The surface a binder covers here is two-faced: a greasy strip along one helix, ringed by charged and polar residues on neighbouring helices and loops. It belongs to ribonuclease VapC, a bacterial toxin that cuts RNA. A small three-helix protein sits against it, and each candidate below changes one or more of its side chains.

Structures and outcomes alike are computed, not measured: each swap is judged by comparing the interface scores a structure prediction model gives before and after it. Whether any of these designs really binds is unknown.

Target sequence: MKYLLDTNVLVDYLRKNVRINEDVLESGAGISILTQGELYYGAFKSKAPEVNLVLIDDMISEYGFPVIDIDDKAVLEYARVKANLEEKGKRLEDLDLLIAASALSIKLTLVTRNVKHFERIKGLKLLRV
Starting binder sequence: SGVVRDRFAKILRAFPKDVQPEASRFADSLEAEFDAAGPSEGEAEDMLFVYLGRFLDHAFSVLDRKRAEAAQ

Predicted structure:
């Protein structure tokens, strides 16, 4: 597995019928459990929660995405990255920091539309979509 | 063939019951298009992806109309 898919990539797939890049899928892609949680939150905020829950679960099942838990290695990376950014007077929301830290902890490339959001995190590999 | 109906059965049932008859009829029309095209297995998956987008657009428009009717 080489890639971690950010939430906005999956939202574009689910909401805008935008395909996920085939080379990313072939190289191996997973999602954070926090991304799964963000998708479920979006479903519960929608006009048809039950429909959107089915769409999310069917996407994960069809592609066979590993759902990556937040473990002690990810929390350690989160703490390091957060302290480093604050030392430079910069802030990111904790959810984004934990997703980025998950990618760092297992050396995955984060696939995102929002490279500028994550580019300040030292050592994080990014693939713009 | 039933391929479209089978693929969309679960998502169709997740819509409110008053939406399901119209959404089901639209799925039938997509099934007819699918059968007429006769796609290979690889082509079928690409078609089903496009059809899902069309199905959801239709079903959500039915939902919006049904909600507007109930508000009268």
């Amino acid at each position: 597995m080489k890639y971690l898919l950010d939430t906005n990539v999956l939202v574009d797939y689910l909401r805008k019928n935008v395909r996920i890049n085939e080379d990313v899928l072939e190289s191996g892609a997973g999602i954070s459990i926090l991304t799964q949680g963000e998708l479920y939150y979006g479903a519960f905020k929608s006009k048809a929660p039950e429909v959107n829950l089915v769409l999310i679960d069917d996407m994960i099942s069809e592609y066979g995405f590993p759902v990556i838990d937040i473990d002690d290695k990810a929390v350690l990376e989160y703490a390091r990255v957060k302290a480093n950014l604050e030392e430079k007077g910069k802030r990111l929301e904790d959810l984004d920091l934990l997703i980025a830290a998950s990618a760092l902890s297992i050396k995955l490339t984060l696939v995102t539309r929002n490279v500028k959001h994550f580019e300040r995190i030292k050592g994080l590999k990014l693939l713009r979509v | 063939s039933g391929v479209v109906r089978d693929r969309f059965a679960k998502i169709l049932r997740a819509f409110p019951k008053d939406v399901q008859p119209e959404a089901s009829r639209f799925a039938d029309s997509l099934e007819a298009e699918f059968d007429a095209a006769g796609p290979s297995e690889g082509e079928a998956e690409d078609m089903l992806f496009v059809y899902l987008g069309r199905f959801l657009d239709h079903a959500f428009s039915v939902l919006d109309r049904k909600r507007a009717e109930a508000a009268q």

On the target, the greasy strip is Val51, Val54 and Leu55. Around it lie the acids Glu50, Asp58 and Glu62, the bases Arg19 and Lys47, and the polar pair Tyr13 and Asn17. The binder meets them with helix 1 (Lys10, Ile11, Ala14), the loop residue Phe15, and helix 3 (Asp46 to Arg67). A candidate that improves becomes the best design so far; otherwise that design stands.

Problem: The first candidate carries D18N and R67Q. Binder Asp18, on helix 2, has no steady target contact, while Arg67, on helix 3, hydrogen-bonds to the backbone of target Lys47. What happens when both lose their charge?

Solution: Next to nothing: predicted affinity holds about level, and the starting design stands. Gln67 only grazes Lys47, and Asn18 still touches nothing. The Arg67 bond probably contributes little to the prediction.

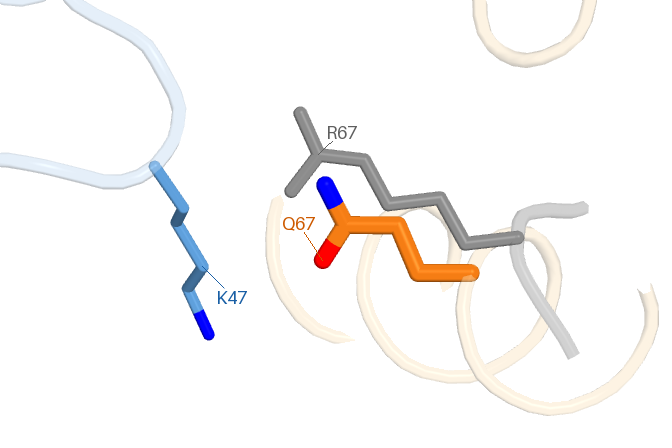
R67Q, with the old side chain in gray, the new one in orange and target Lys47 in blue. In every panel, a dashed line is a polar contact in that particular model; the text follows the consensus of the predictions, so the two can differ.

Problem: G53L puts a bulky side chain on helix 3, where binder Gly53 lightly brushes target Asn17. Is there room for it?

Solution: Predicted affinity falls sharply, so the swap is dropped. The model no longer places the binder with confidence. Leucine is large and greasy, and probably too much for a tight spot beside a polar residue.

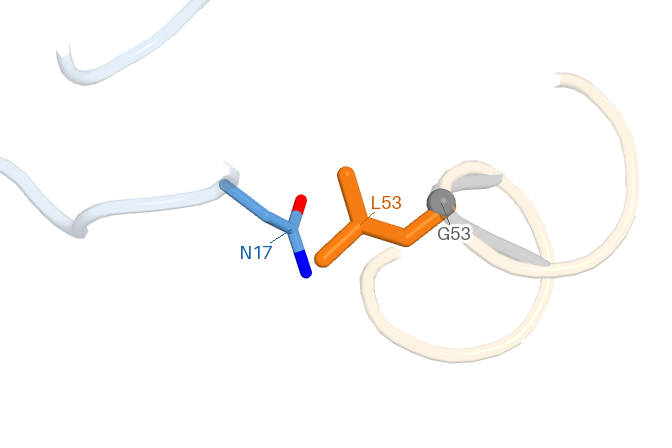
G53L near target Asn17, with the variant laid onto the earlier design's pose.

Problem: Three swaps arrive together: A14I, E45D and L56F. Binder Ala14 rests on target Glu50 and Val51, Glu45 sits uncomfortably near the like-charged Glu62, and Leu56 lies against Leu55. Do they help as a set?

Solution: The set is computed to be strongly unfavorable and goes no further. No reliable placement emerges, so there are no new contacts to read. Added bulk at 14 or 56 may be the trouble, but this candidate cannot say which.

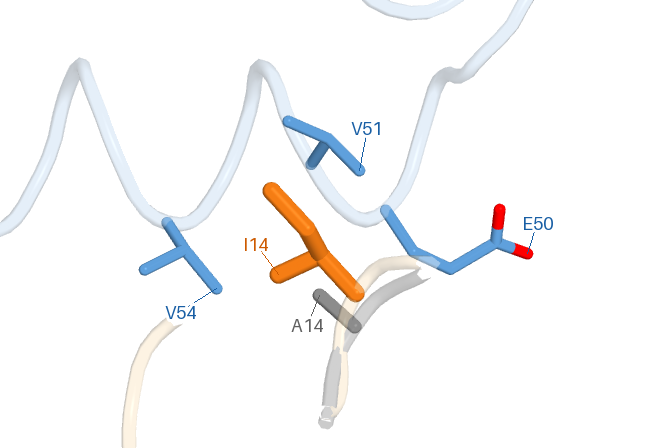
A14I near target Glu50, Val51 and Val54, with the variant laid onto the earlier design's pose.

Problem: F49S trims a large aromatic ring on helix 3 to a small polar group. Binder Phe49 lies over target Tyr13, Asn17 and Arg19. How much rests on that ring?

Solution: The modelled interaction gets weaker, and Phe49 stays. The model is unsure where the serine variant sits. Serine is probably too small to cover what the ring covered.

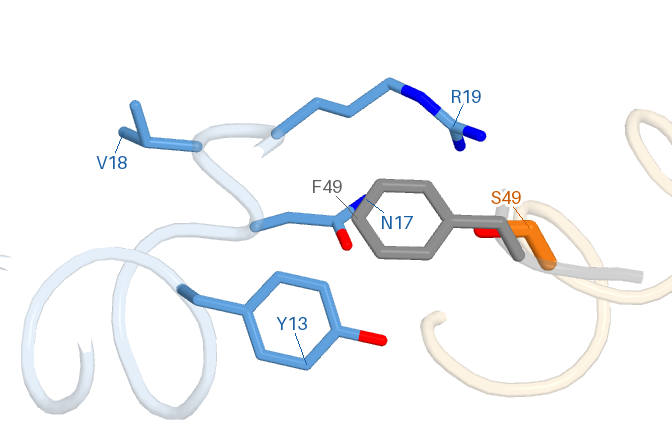
F49S near target Tyr13, Asn17, Val18 and Arg19.

Problem: L56F now stands alone. Binder Leu56, on helix 3, lies against target Leu55, and phenylalanine is greasy too. Is a bigger greasy side chain as good?

Solution: A large predicted loss follows, and leucine is kept. Confidence in the binder's placement goes as well. Since polarity hardly changes, size or shape is the likelier culprit.

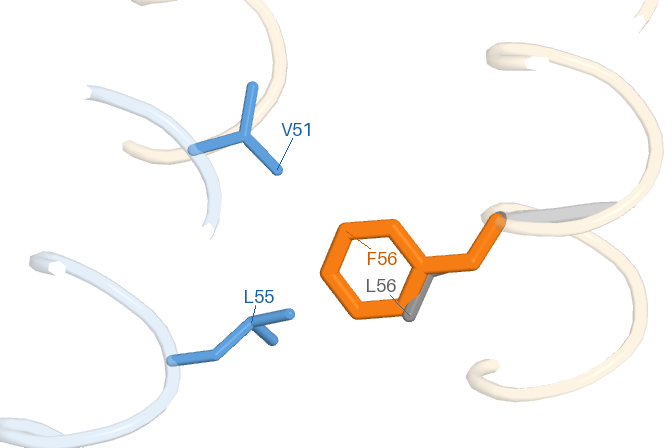
L56F near target Val51 and Leu55, with the variant laid onto the earlier design's pose.

Problem: A14G and L63F come as a pair. Binder Ala14 rests on target Glu50 and Val51; Leu63, on helix 3, lightly touches Lys47 and Ala48. One side chain vanishes and another grows. What is the net effect?

Solution: Predicted affinity falls, and the pair is set aside. Phe63 does settle against Lys47, but Gly14 only skims Glu50 and Val51. Lys10 and Ile11 also let go of Val54 and Val51 respectively. The thinner greasy contact along helix 1 may explain the loss, though the two swaps are not separated.

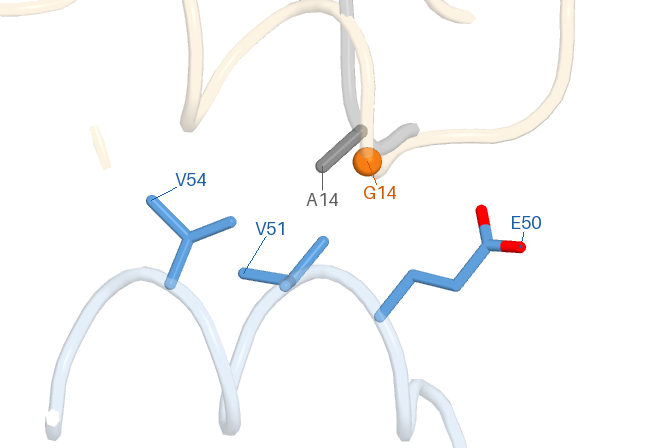
A14G near target Glu50, Val51 and Val54.

Problem: F49L and G53S both sit on helix 3. Binder Phe49 covers target Tyr13, Asn17 and Arg19, and Gly53 brushes Asn17. Can a greasy but non-aromatic side chain do the job at 49, with a small polar one at 53?

Solution: The pair is computed to be highly unfavorable and is not kept. The model finds no dependable placement. Leucine lacks the flat ring, and serine is bulkier than glycine; either could matter.

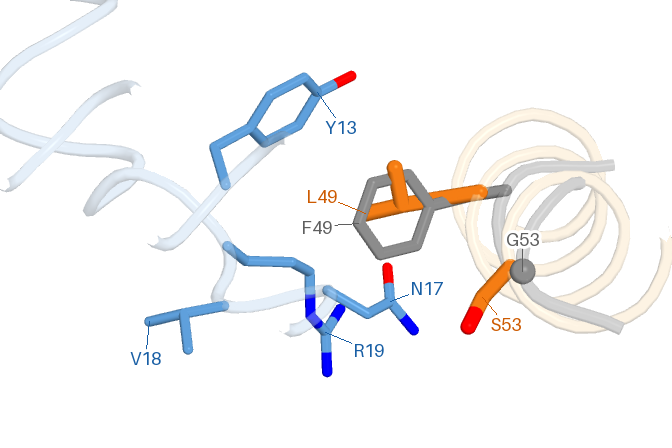
F49L and G53S near target Tyr13, Asn17, Val18 and Arg19.

Problem: L52R and F60Y add polarity to helix 3. Binder Leu52 just reaches target Leu55, while Phe60 lies on Lys47, Ala48 and Val51. Does the interface welcome the change?

Solution: Predicted affinity rises by a wide margin, and this candidate becomes the best design so far. Arg52 hydrogen-bonds to the backbone of Tyr13 and to Asn17, and lies against Tyr13. Tyr60 rests on Lys47 and hydrogen-bonds to Asn52. Helix 1 pays a price: Lys10 loses its salt bridge with Asp58, and Ile11 loses Val51 and Val54. A polar side chain probably suits the polar Tyr13 and Asn17 better than leucine did, but the swaps share the credit.

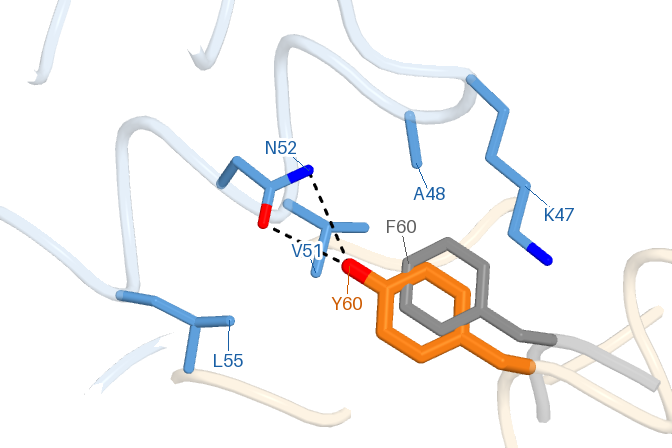
F60Y near target Lys47, Ala48, Val51, Asn52 and Leu55.

Problem: R52T tests the new arginine by itself. Binder Arg52 holds target Tyr13 and Asn17. Can a short, uncharged polar side chain stand in?

Solution: The modelled interaction gets weaker, so Arg52 stays. Thr52 makes no steady contact with the target, even though Lys10 regains its salt bridge with Asp58. Threonine is probably too short to reach, which suggests that Arg52 earned part of the previous gain.

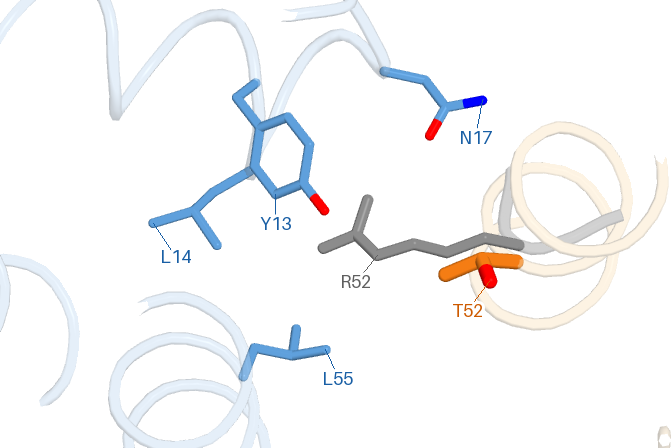
R52T near target Tyr13, Leu14, Asn17 and Leu55.

Problem: I11L, D46A and Y60F are made together. Binder Ile11 lies on target Leu55, Asp46 forms a salt bridge with Arg19, and Tyr60 touches Lys47 and bonds to Asn52. Where does the balance fall?

Solution: On the side of a predicted loss, and the candidate is dropped. Leu11 keeps Leu55, and Phe60 turns to Val51 and Leu55, but Ala46 hardly meets Arg19. The missing salt bridge is a plausible cause, not a proven one.

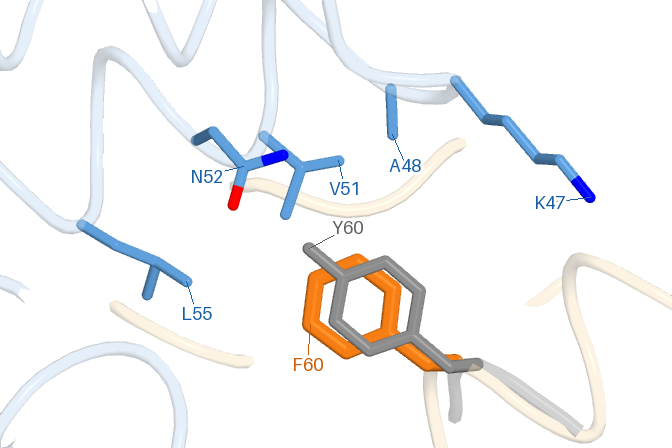
Y60F near target Lys47, Ala48, Val51, Asn52 and Leu55.

Problem: F15N, D46Q and V50S all alter the binder's rim. Phe15, in a loop, rests on target Val51; Asp46 pairs with Arg19; Val50, on helix 3, brushes Asn17 and Arg19. Can polar, uncharged groups replace them?

Solution: Predicted affinity drops steeply, and none of the three is kept. The binder's placement becomes uncertain. Asparagine is a poor match for greasy Val51, and glutamine cannot form a salt bridge, but the blame cannot be divided.

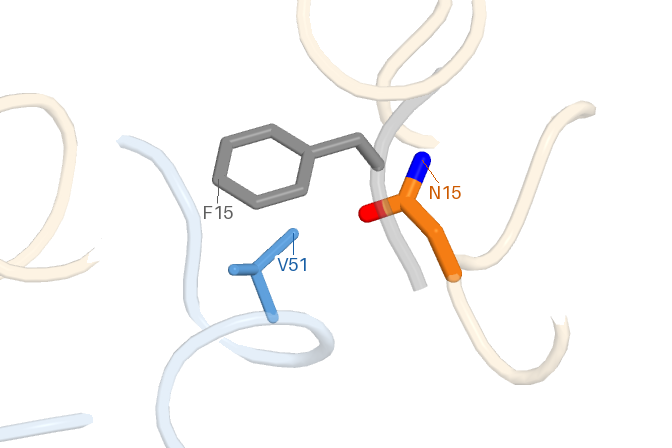
F15N near target Val51.

Problem: A14W, R52V and Y60I turn three positions greasier or larger. Binder Ala14 lies on target Val51 and Val54, Arg52 holds Tyr13 and Asn17, and Tyr60 touches Lys47 and Asn52. Does more grease mean a better grip?

Solution: Not here: the modelled interaction becomes much weaker, and the best design so far is unchanged. No trustworthy pose remains. Valine cannot offer arginine's hydrogen bonds, and tryptophan may be too big for alanine's place.

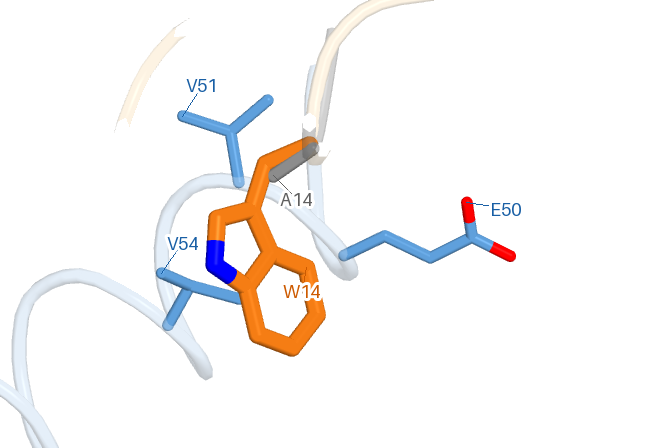
A14W near target Glu50, Val51 and Val54, with the variant laid onto the earlier design's pose.

Problem: G53Y and D64N share helix 3. Binder Gly53 brushes target Asn17, and Asp64 forms a salt bridge with Lys47. Does a new aromatic ring make up for a lost charge?

Solution: The combination brings a large predicted loss and is rejected. Tyr53 does lie on Asn17, but Asn64 has no steady contact. Nearby, Phe49 loses its backbone hydrogen bond to Asn17, and Arg52 no longer lies on Tyr13. The ring probably crowds its neighbours, while the lost charge may add to the damage.

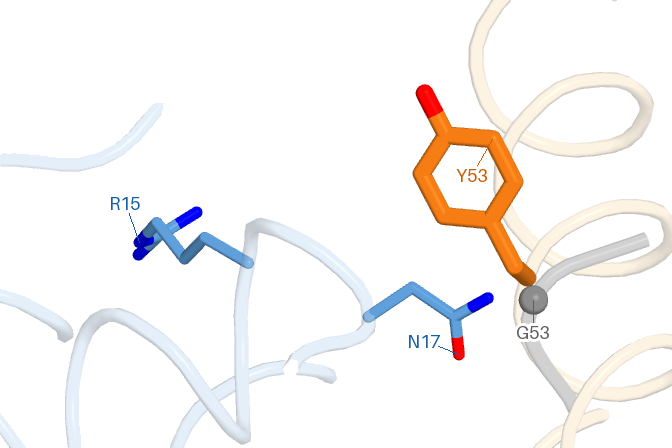
G53Y near target Arg15 and Asn17.

Problem: D18N, E41P and Y60F are combined. Binder Asp18 and Glu41 have no steady target contact; Tyr60 lies on target Lys47 and hydrogen-bonds to Asn52. What does this mix do?

Solution: Predicted affinity rises, and all three swaps are carried forward. Phe60 gives up Lys47 and Asn52 for Val51 and Leu55, a sensible match of greasy with greasy. Ile11 gains Asp58, and Arg52 adds a hydrogen bond to Tyr13. Asn18 and Pro41 still touch nothing, so any help from them would be indirect.

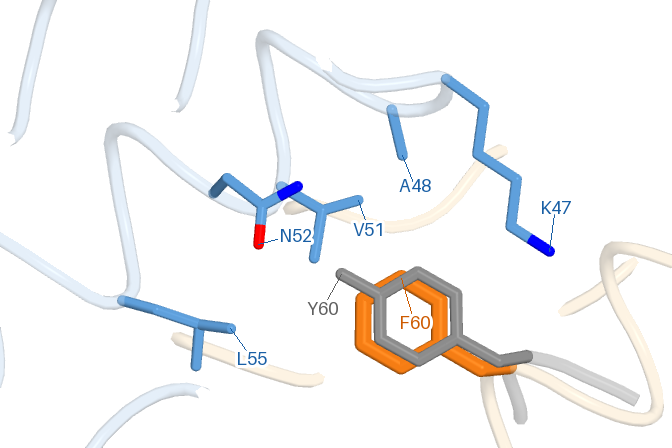
Y60F near target Lys47, Ala48, Val51, Asn52 and Leu55.

Problem: R52H and D64N appear together. Binder Arg52 bonds to and lies on target Tyr13 and also bonds to Asn17, while Asp64 pairs with Lys47. Is histidine an adequate replacement?

Solution: The pair is computed to be very unfavorable, and both original residues stay. His52 only grazes Tyr13 and Asn17, and Asn64 loses Lys47. Arg7 picks up Glu62, without rescuing the design. Histidine is shorter than arginine and probably falls short.

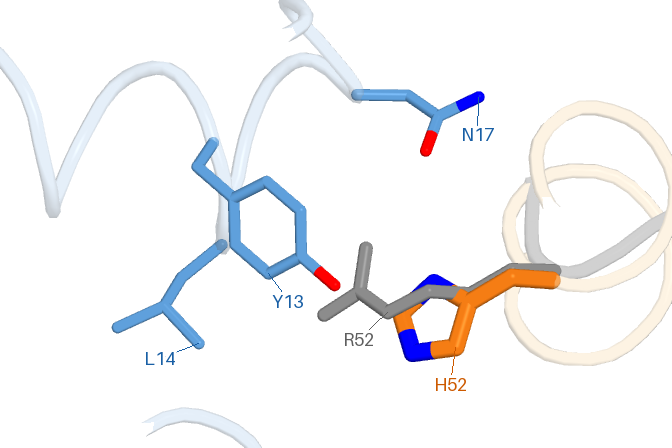
R52H near target Tyr13, Leu14 and Asn17.

Problem: A27L enlarges a helix 2 residue that has no steady target contact. Can a swap away from the interface matter?

Solution: It can: a predicted gain follows, and Leu27 is carried forward. It still touches nothing on the target. Instead, binder Arg7 now forms a salt bridge with Asp58 and lies against Glu62, a good match of opposite charges. How Leu27 brings this about, the contacts do not show.

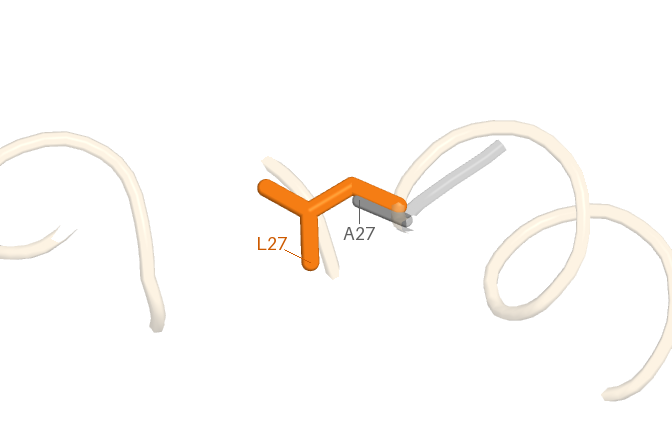
A27L, with no target residue close enough to be drawn.

Problem: A14E, D46N and F49Y change three contact positions. Binder Ala14 lies on target Val51 and Val54. Asp46 pairs with Arg19 but sits near like-charged Glu22. Phe49 covers Tyr13, Asn17, Val18 and Arg19. Does the exchange pay?

Solution: Predicted affinity falls heavily, and the candidate is discarded. The model loses its confident placement. A charged glutamate is a poor partner for two valines, and asparagine gives up the salt bridge, but the three effects cannot be told apart.

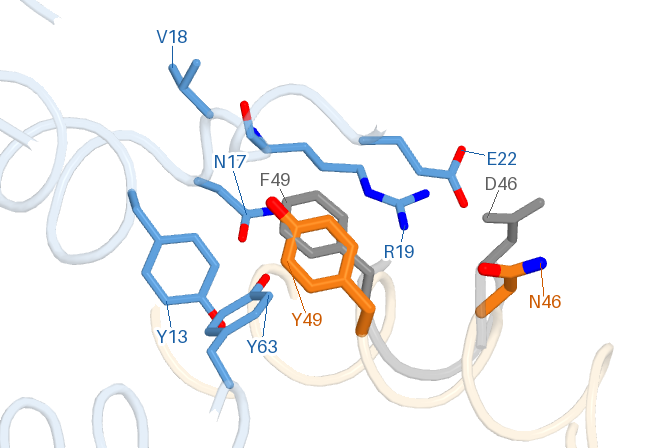
F49Y and D46N near target Tyr13, Asn17, Val18, Arg19, Glu22 and Tyr63.

The best design overall is therefore the one that took on A27L. It differs from the start by D18N, A27L, E41P and L52R, with Phe60 back in place, and its predicted gain over the start is large.

Final binder sequence: SGVVRDRFAKILRAFPKNVQPEASRFLDSLEAEFDAAGPSPGEAEDMLFVYRGRFLDHAFSVLDRKRAEAAQ

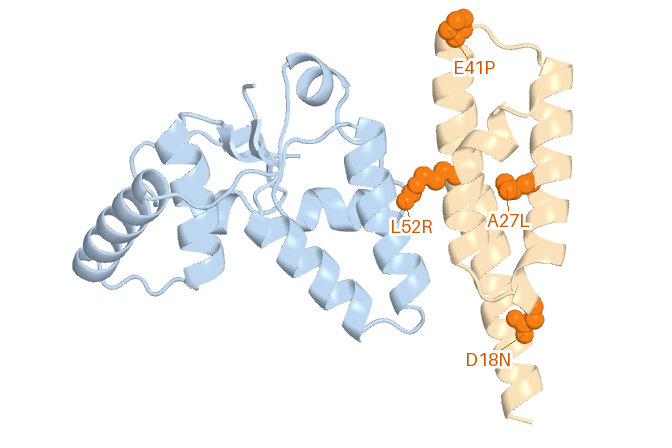
The whole final complex, target pale blue and binder pale orange, with the side chains that differ from the start as orange spheres.

What does this target want from a binder? For the greasy strip of Val51, Val54 and Leu55, the predictions favor fitted, nonpolar side chains: Ile11, Ala14, Phe15, Leu56 and Phe60. Bigger is not better, as L56F shows by itself. At 14, larger, smaller and charged replacements all sat in losing candidates, though never alone.

Beside Tyr13 and Asn17, they favor a long, hydrogen-bonding arginine at 52; threonine alone was worse. They also favor an aromatic Phe49, since serine alone was worse, and a bare Gly53, since leucine alone was much worse.

For the charged rim, they favor acids facing Arg19 and Lys47, namely Asp46 and Asp64, and a base, Arg7, facing Asp58 and Glu62. Every candidate that neutralized Asp46 or Asp64 lost, but always alongside other swaps, so that lesson is tentative. Arg67 seems more forgiving.

What to avoid, on these predictions, is bulk at tight positions and the loss of a matched charge. And residues that never touch the target still deserve attention, as A27L suggests.